Nanobody substitutions against UPF0178 protein IME96_06635

The target is UPF0178 protein IME96_06635 from a Pseudomonadota bacterium.

Target sequence: MESSEIGGDAKSQTEAAPRLFIDADGFPNIDLSLEIAKNNHIDVVLVGNYTQNLSRFEGRQGVEIMEVAEGSDAADFSIISAVKKGDMLLTGDIGLASVVLAAGVKVLDSRGNEYRAETIDYRLHKRHEGKKRRRGGGRTKGPRKLTSDDIEKFENKLNRLIDMASPSTSSG

Starting nanobody, numbered sequentially along the chain: EVQLVESGGGLVQAGGSLGLSCSASGLTISSRPMGWYRQAPGKQREFVARINTYGRTYYADTVKGRFTISRDNAKNTVYLQMNSLKPEDTAVYYCSSRASVYGEYWGQGTLVTVSS

A model of the two together, with the target as the first chain:
Amino acid sequence: MESSEIGGDAKSQTEAAPRLFIDADGFPNIDLSLEIAKNNHIDVVLVGNYTQNLSRFEGRQGVEIMEVAEGSDAADFSIISAVKKGDMLLTGDIGLASVVLAAGVKVLDSRGNEYRAETIDYRLHKRHEGKKRRRGGGRTKGPRKLTSDDIEKFENKLNRLIDMASPSTSSG
Amino acid sequence: EVQLVESGGGLVQAGGSLGLSCSASGLTISSRPMGWYRQAPGKQREFVARINTYGRTYYADTVKGRFTISRDNAKNTVYLQMNSLKPEDTAVYYCSSRASVYGEYWGQGTLVTVSS
């Protein structure tokens, strides 16, 4: 009788079990990320295609492999469809990051830089300018290679991000 | 075909205890996060508890300290032990299985009524 009694608003997702999504395409820190997730007892969804040798991670506790078709759109769609507020994503794809930030997902790149909603538009504009310069015959430098300092920063930031996602486990 | 079947609901006095079960078929509960939600009449469905593949548990603030989620992998069954029940715990309780790349599977629910 009262069909209108079904509410549409979701409860706070800070009460959900956060998961770590890893966009494997071009992401260099996969093994380290999996070890960090294992040590923190966080379930992982590893998203990629056949060229990324994801079968080497089969059978690991807490790791689900989501194999997608080749092409960035397939991985993006699968990630966007699966994430929920409170989940975490590792990616270097600022376009994907901008979409999932709106869904309440925390996003970190391979250098330990967190994507932020308040600055994401500026970063997208810089990416667009680089793309435009390349089409017009101009050149921009590609991203610099990861250093040991970059990897250490990434490790520290990922551990902090996971800790913040699980406030009931904060250390005394 | 995935099925989640809740049981153990019923009428209980305030301050009492009740244990719910969720039997799963068509999936292995140890490889997926499992959880409980509830919906009181006229209210939105709300999160109650979740257990991840490592056994780590999460609770809504309104039930923390009173409810315990657990699972028995050999029986492919998830449990919700509810202690110190209050009338505001009255709701239909739903078991859920959160697929990482798909929407959640839901059971049909079991009614818990807590009388004052």

Every structure and binding outcome here is computed, and nothing has been measured.

1. Tyr54Trp changes a CDR2 residue that packs against target His41, Ile42, Gln61 and Gly62 and hydrogen-bonds to the Gln61 backbone. Honestly, the mutant looks like an improvement in predicted binding, and it is carried forward. The pose shifts, and Trp54 keeps that packing, reaches Lys38 and hydrogen-bonds to Asp43 instead. The larger ring probably covers this patch more fully.

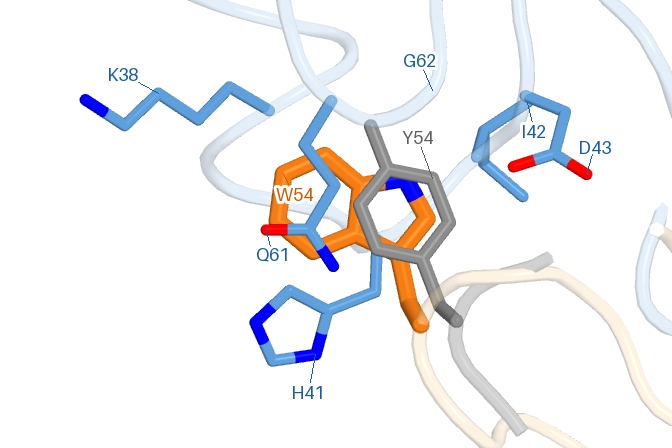
Tyr54Trp beside target Lys38, His41, Ile42, Asp43, Gln61 and Gly62, with the old side chain gray, the new one orange and target residues blue. Only one of the repeated predictions is pictured each time, with dashes for its possible hydrogen bonds; only those that persist from model to model count as bonds in the text.

2. Tyr58Arg replaces a CDR2 ring lying against target Ala17 and Pro18. It would seem that this leaves predicted affinity far below the best design so far. No reliable pose emerges, but a flexible, charged chain is plausibly a poor match for those nonpolar residues.

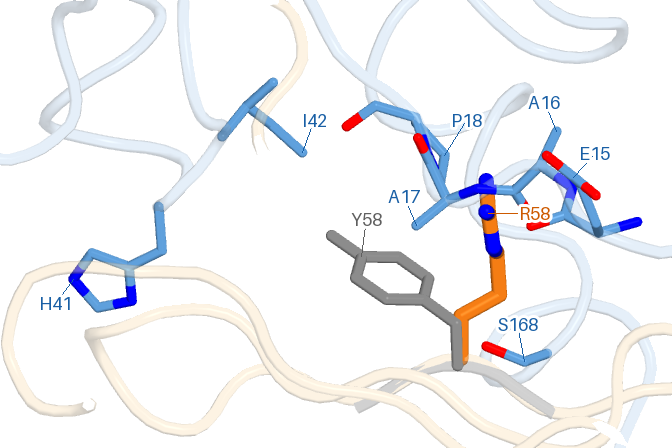
Tyr58Arg laid onto the earlier design's pose, near target Ala17 and Pro18.

3. Tyr58Val swaps the same ring on target Ala17 and Pro18 for a small, branched side chain. In this binder, it is predicted to impair binding severely. The complex cannot be modelled with confidence. Being nonpolar is apparently not enough, and valine may lack the reach or the flat face.

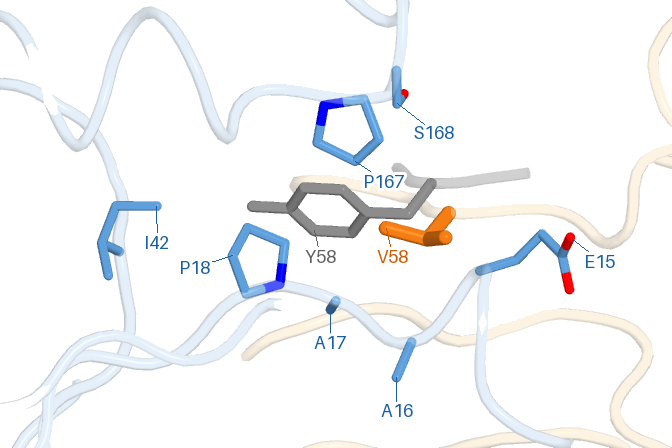
Tyr58Val near target Ala17 and Pro18.

4. Thr53Asp alters a CDR2 residue that packs on and hydrogen-bonds to target Asp43, while its backbone bonds to Asp43 and Gln61. Honestly, the prediction looks like a big step backward. There is no dependable pose, though repulsion between the new carboxylate and Asp43 is a likely cause.

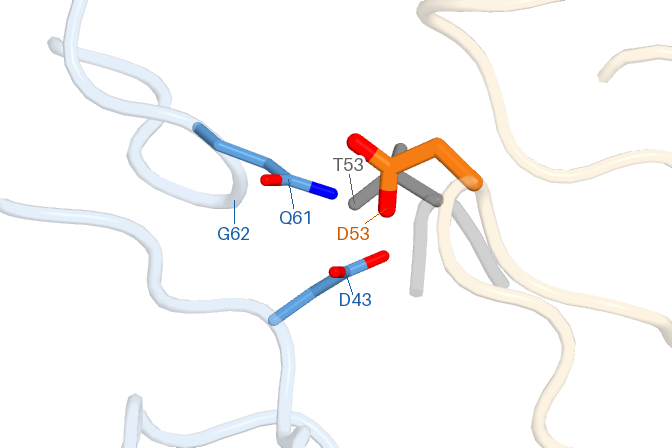
Thr53Asp laid onto the earlier design's pose, near target Asp43, Gln61 and Gly62.

5. Glu104Thr removes a charge from a CDR3 position with no steady target contact. It would seem that this lowers predicted affinity, so Glu104 stays. The binder's placement becomes uncertain, and the contacts don't explain why.

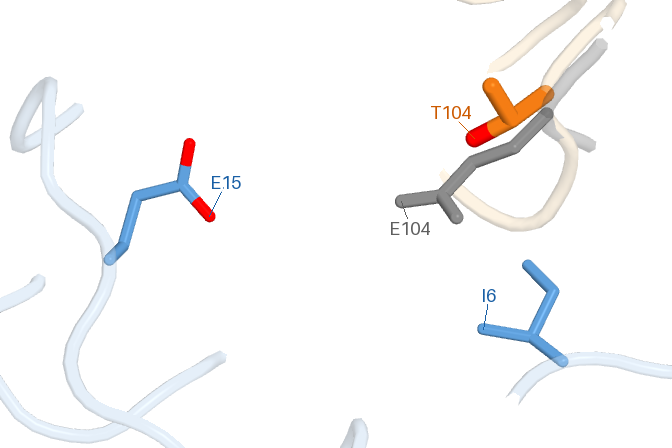
Glu104Thr with target Ile6 and Glu15.

6. Tyr58Phe takes the hydroxyl off the ring that rests on target Ala17 and Pro18. The substitution has essentially no effect on modelled binding, and Tyr58 is retained. Phe58 keeps both contacts in a shifted pose, and binder Tyr37 now touches target Thr14. The ring seems to be what matters here.

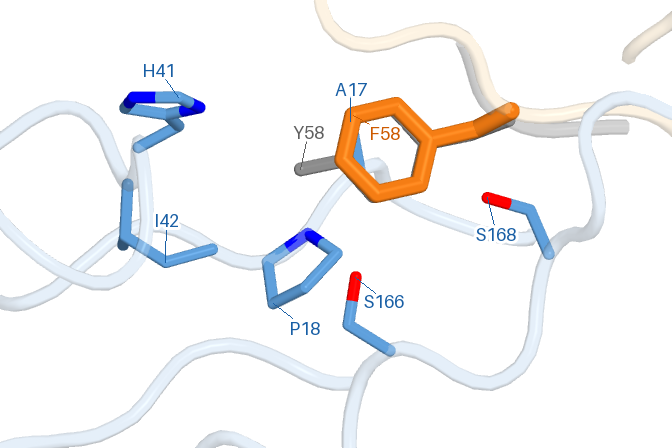
Tyr58Phe beside target Ala17 and Pro18.

7. Thr53Met puts a longer, nonpolar chain where threonine hydrogen-bonds to target Asp43 and, through its backbone, to Gln61. Honestly, it looks like a wash for predicted binding, so Thr53 stays. With the pose shifted, Met53 keeps the backbone bond to Asp43 and packs on Asp43 and Gly62. The extra packing may offset the lost hydrogen bonds.

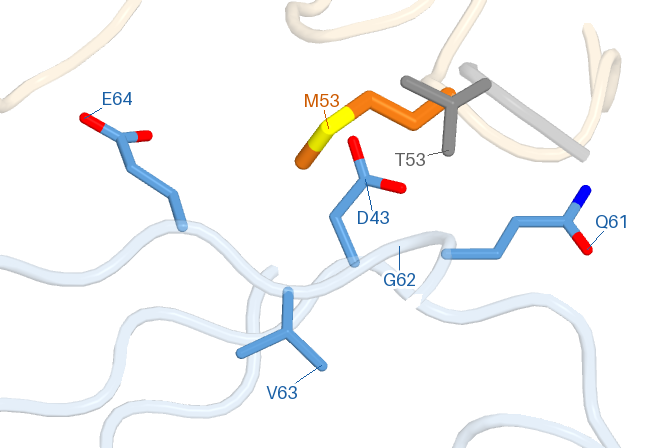
Thr53Met beside target Asp43, Gln61 and Gly62.

8. Tyr58Gln offers target Ala17 and Pro18 a neutral amide in place of the ring. It would seem that expected affinity ends up much lower. No convincing pose is found. Since arginine, valine and glutamine all fare badly while phenylalanine holds up, this site probably needs an aromatic face.

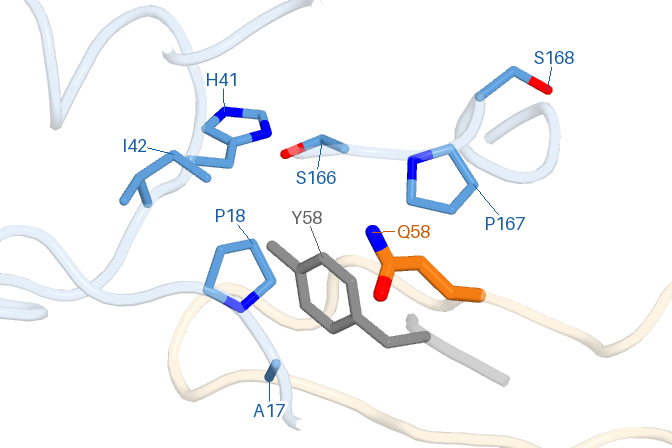
Tyr58Gln near target Ala17 and Pro18.

9. Ser100Arg enlarges a CDR3 residue that packs on target Glu64 and hydrogen-bonds to it through both side chain and backbone. Introduced here, it impairs predicted binding. The model settles on no trustworthy pose. Arginine could in principle pair with Glu64, but it may be too bulky for the space.

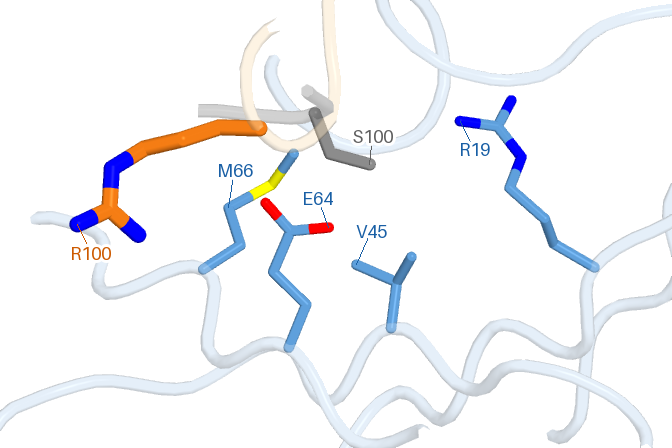
Ser100Arg near target Arg19, Val45, Glu64 and Met66.

10. Ser100Ala removes the hydroxyl that bonds to target Glu64 from that same position. Honestly, this looks like a large improvement in predicted binding, and it joins Trp54 in the best design so far. Ala100 keeps the backbone bond to Glu64 and packs on Val45, while binder Tyr37 gains a hydrogen bond to target Glu15. A methyl group likely suits this nonpolar strand surface better than a hydroxyl does.

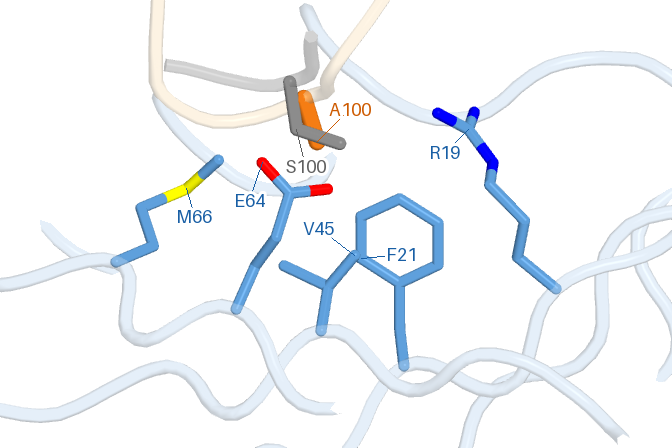
Ser100Ala beside target Phe21, Val45 and Glu64.

11. Asn52Ser shortens a CDR2 residue that hydrogen-bonds to the backbone of target His41 and packs on Asp43. It would seem that predicted affinity drops sharply. The pose is no longer well defined. Serine may be too short to make the bond that helps hold CDR2 in place.

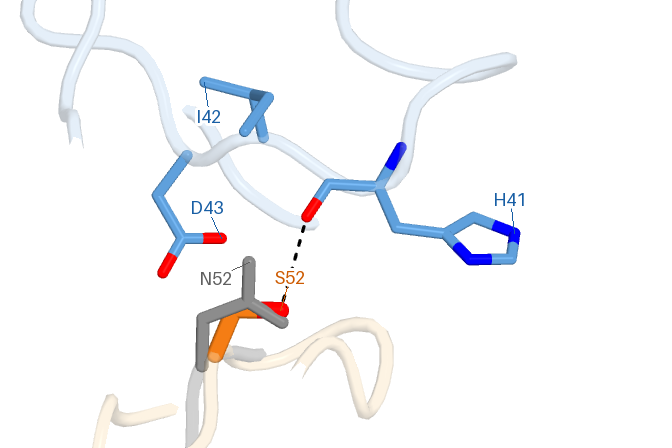
Asn52Ser near target His41, Ile42 and Asp43.

12. Arg98Trp replaces a CDR3 residue that forms a salt bridge with target Glu15 but also sits near the like charge of Lys84. In this binder, the change weakens modelled binding. Trp98 packs on Arg19 and Lys84, but the pose moves, and binder Tyr37 and Arg50 also lose their polar links to Glu15. Those losses probably outweigh any relief from repulsion.

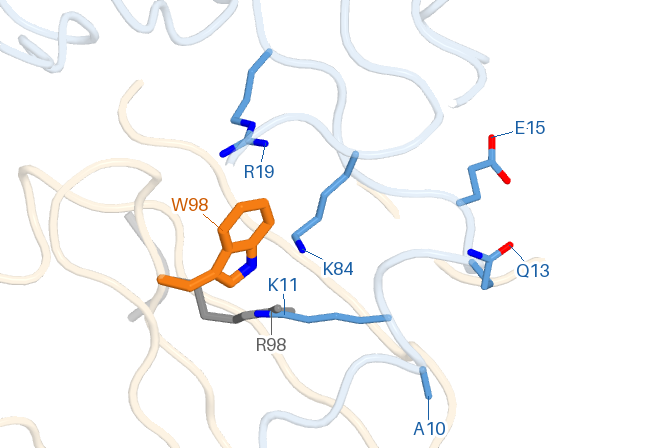
Arg98Trp with target Glu15, Arg19 and Lys84.

13. Trp54Tyr restores the original residue where tryptophan now packs on target Lys38, His41, Ile42, Gln61 and Gly62 and bonds to the Ile42 backbone. Honestly, it looks like a step backward in the prediction, so Trp54 stays. Tyr54 touches the same residues and bonds to the Gln61 backbone, but the pose shifts. Binder Tyr37 and Arg50 lose target Glu15, and binder Tyr58 loses target Ala16. Tryptophan may therefore help seat the whole binder, beyond its local packing.

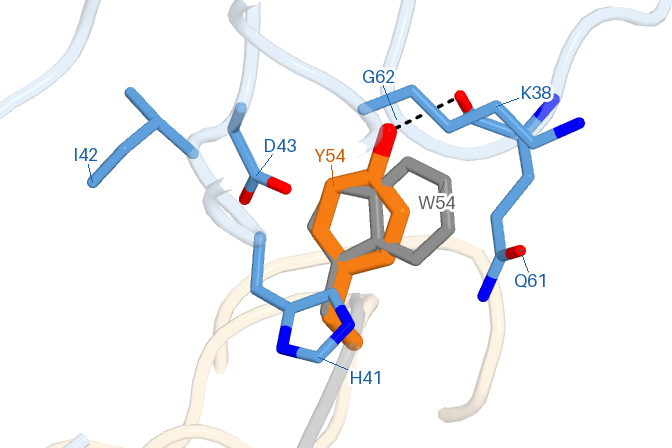
Trp54Tyr beside target Lys38, His41, Ile42, Gln61 and Gly62.

14. Tyr102Pro changes a CDR3 residue that only grazes target Glu64. It would seem that this leaves computed affinity lower. Pro102 makes similarly faint contact in a shifted pose, so direct contacts offer no explanation. Proline's rigid backbone may distort the loop.

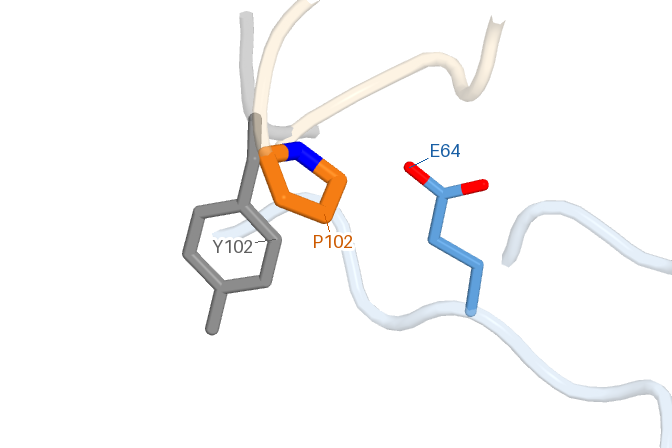
Tyr102Pro near target Glu64.

15. Ala99Ser adds a hydroxyl to a CDR3 residue that hardly reaches target Glu64. When introduced into this binder, it improves predicted binding, and it is kept alongside Trp54 and Ala100. Ser99 hydrogen-bonds to Glu64, which likely accounts for the gain. Binder Arg98 also trades one like-charged neighbor, target Lys84, for another, Arg19.

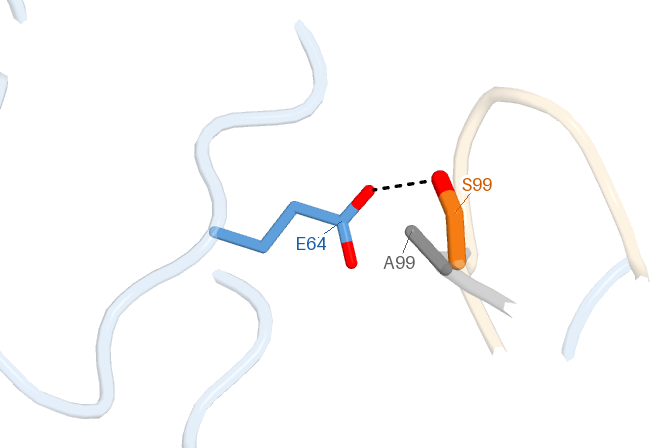
Ala99Ser beside target Glu64.

16. Ala100Gly removes the methyl group now packed on target Phe21 and Val45, at a position whose backbone bonds to Glu64. Honestly, the mutant looks like a major setback for predicted binding. The backbone bond survives, but the packing disappears. Binder Val101 also stops packing on target Glu64, though binder Phe47 picks up target Thr14. Glycine probably leaves a gap and loosens the loop.

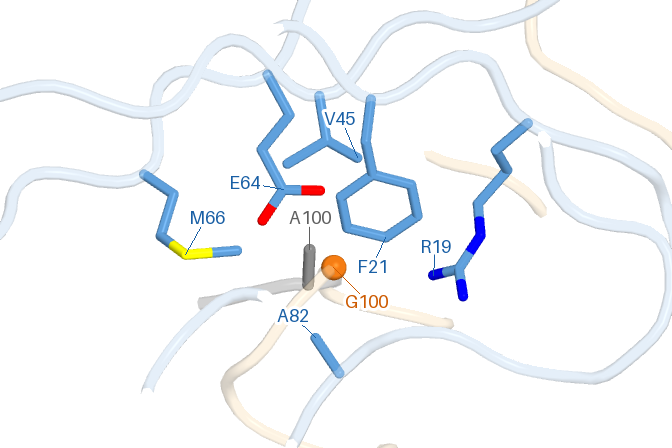
Ala100Gly beside target Phe21, Val45 and Glu64.

17. Ser99Asp puts a carboxylate in place of the hydroxyl that bonds to target Glu64. It would seem that predicted affinity falls a long way, so Ser99 stays. The hydrogen bond is gone and Asp99 sits close to Glu64, making charge repulsion the likely reason.

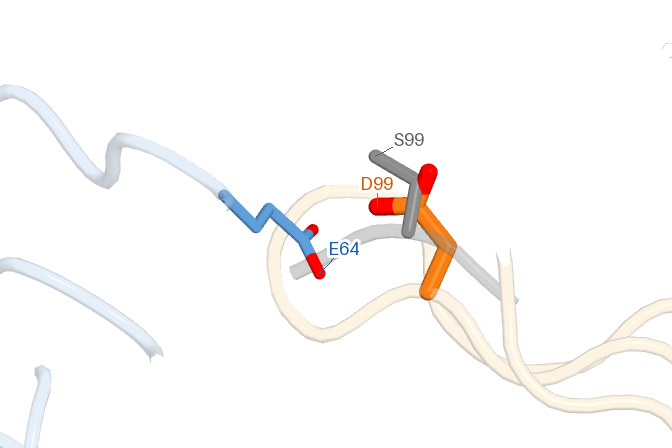
Ser99Asp beside target Glu64.

The best design overall carries Tyr54Trp, Ala99Ser and Ser100Ala. It is predicted to bind far better than the starting nanobody, with a confidently modelled interface.

Final sequence: EVQLVESGGGLVQAGGSLGLSCSASGLTISSRPMGWYRQAPGKQREFVARINTWGRTYYADTVKGRFTISRDNAKNTVYLQMNSLKPEDTAVYYCSSRSAVYGEYWGQGTLVTVSS

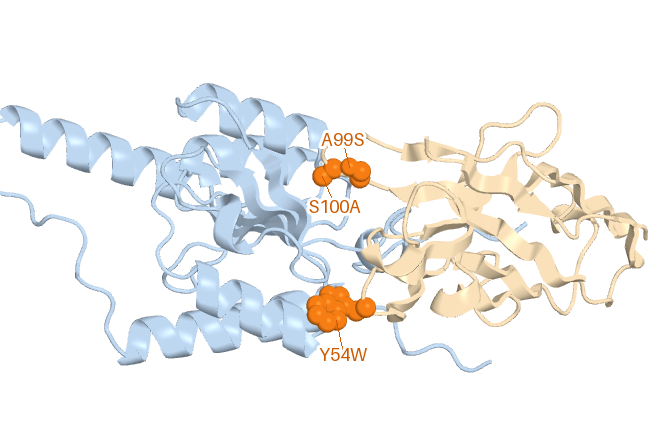
The final complex, with the target pale blue, the binder pale orange and side chains that differ from the start as orange spheres.

In CDR2, the predictions favor tryptophan at binder position 54, spread across target Lys38, His41, Ile42, Gln61 and Gly62, and an aromatic ring at 58, either tyrosine or phenylalanine, against target Ala17 and Pro18. They also favor asparagine at 52 for its bond to the target's His41 backbone, and a neutral threonine or methionine at 53 beside target Asp43.

In CDR3, they favor a small hydrogen-bond donor, serine, at 99 for target Glu64. At 100 they favor alanine, which fits against target Phe21 and Val45 while its backbone bonds to Glu64. Arginine does better than tryptophan at 98, despite its positively charged neighbors on the target.

The predictions argue against acidic residues at binder positions 53 and 99, which face target carboxylates, and against losing the ring at 58, shortening 52, or putting glycine or arginine at 100. Binder Tyr102 and Glu104 also fare better than the replacements tried, so a residue with little target contact is not necessarily free to change.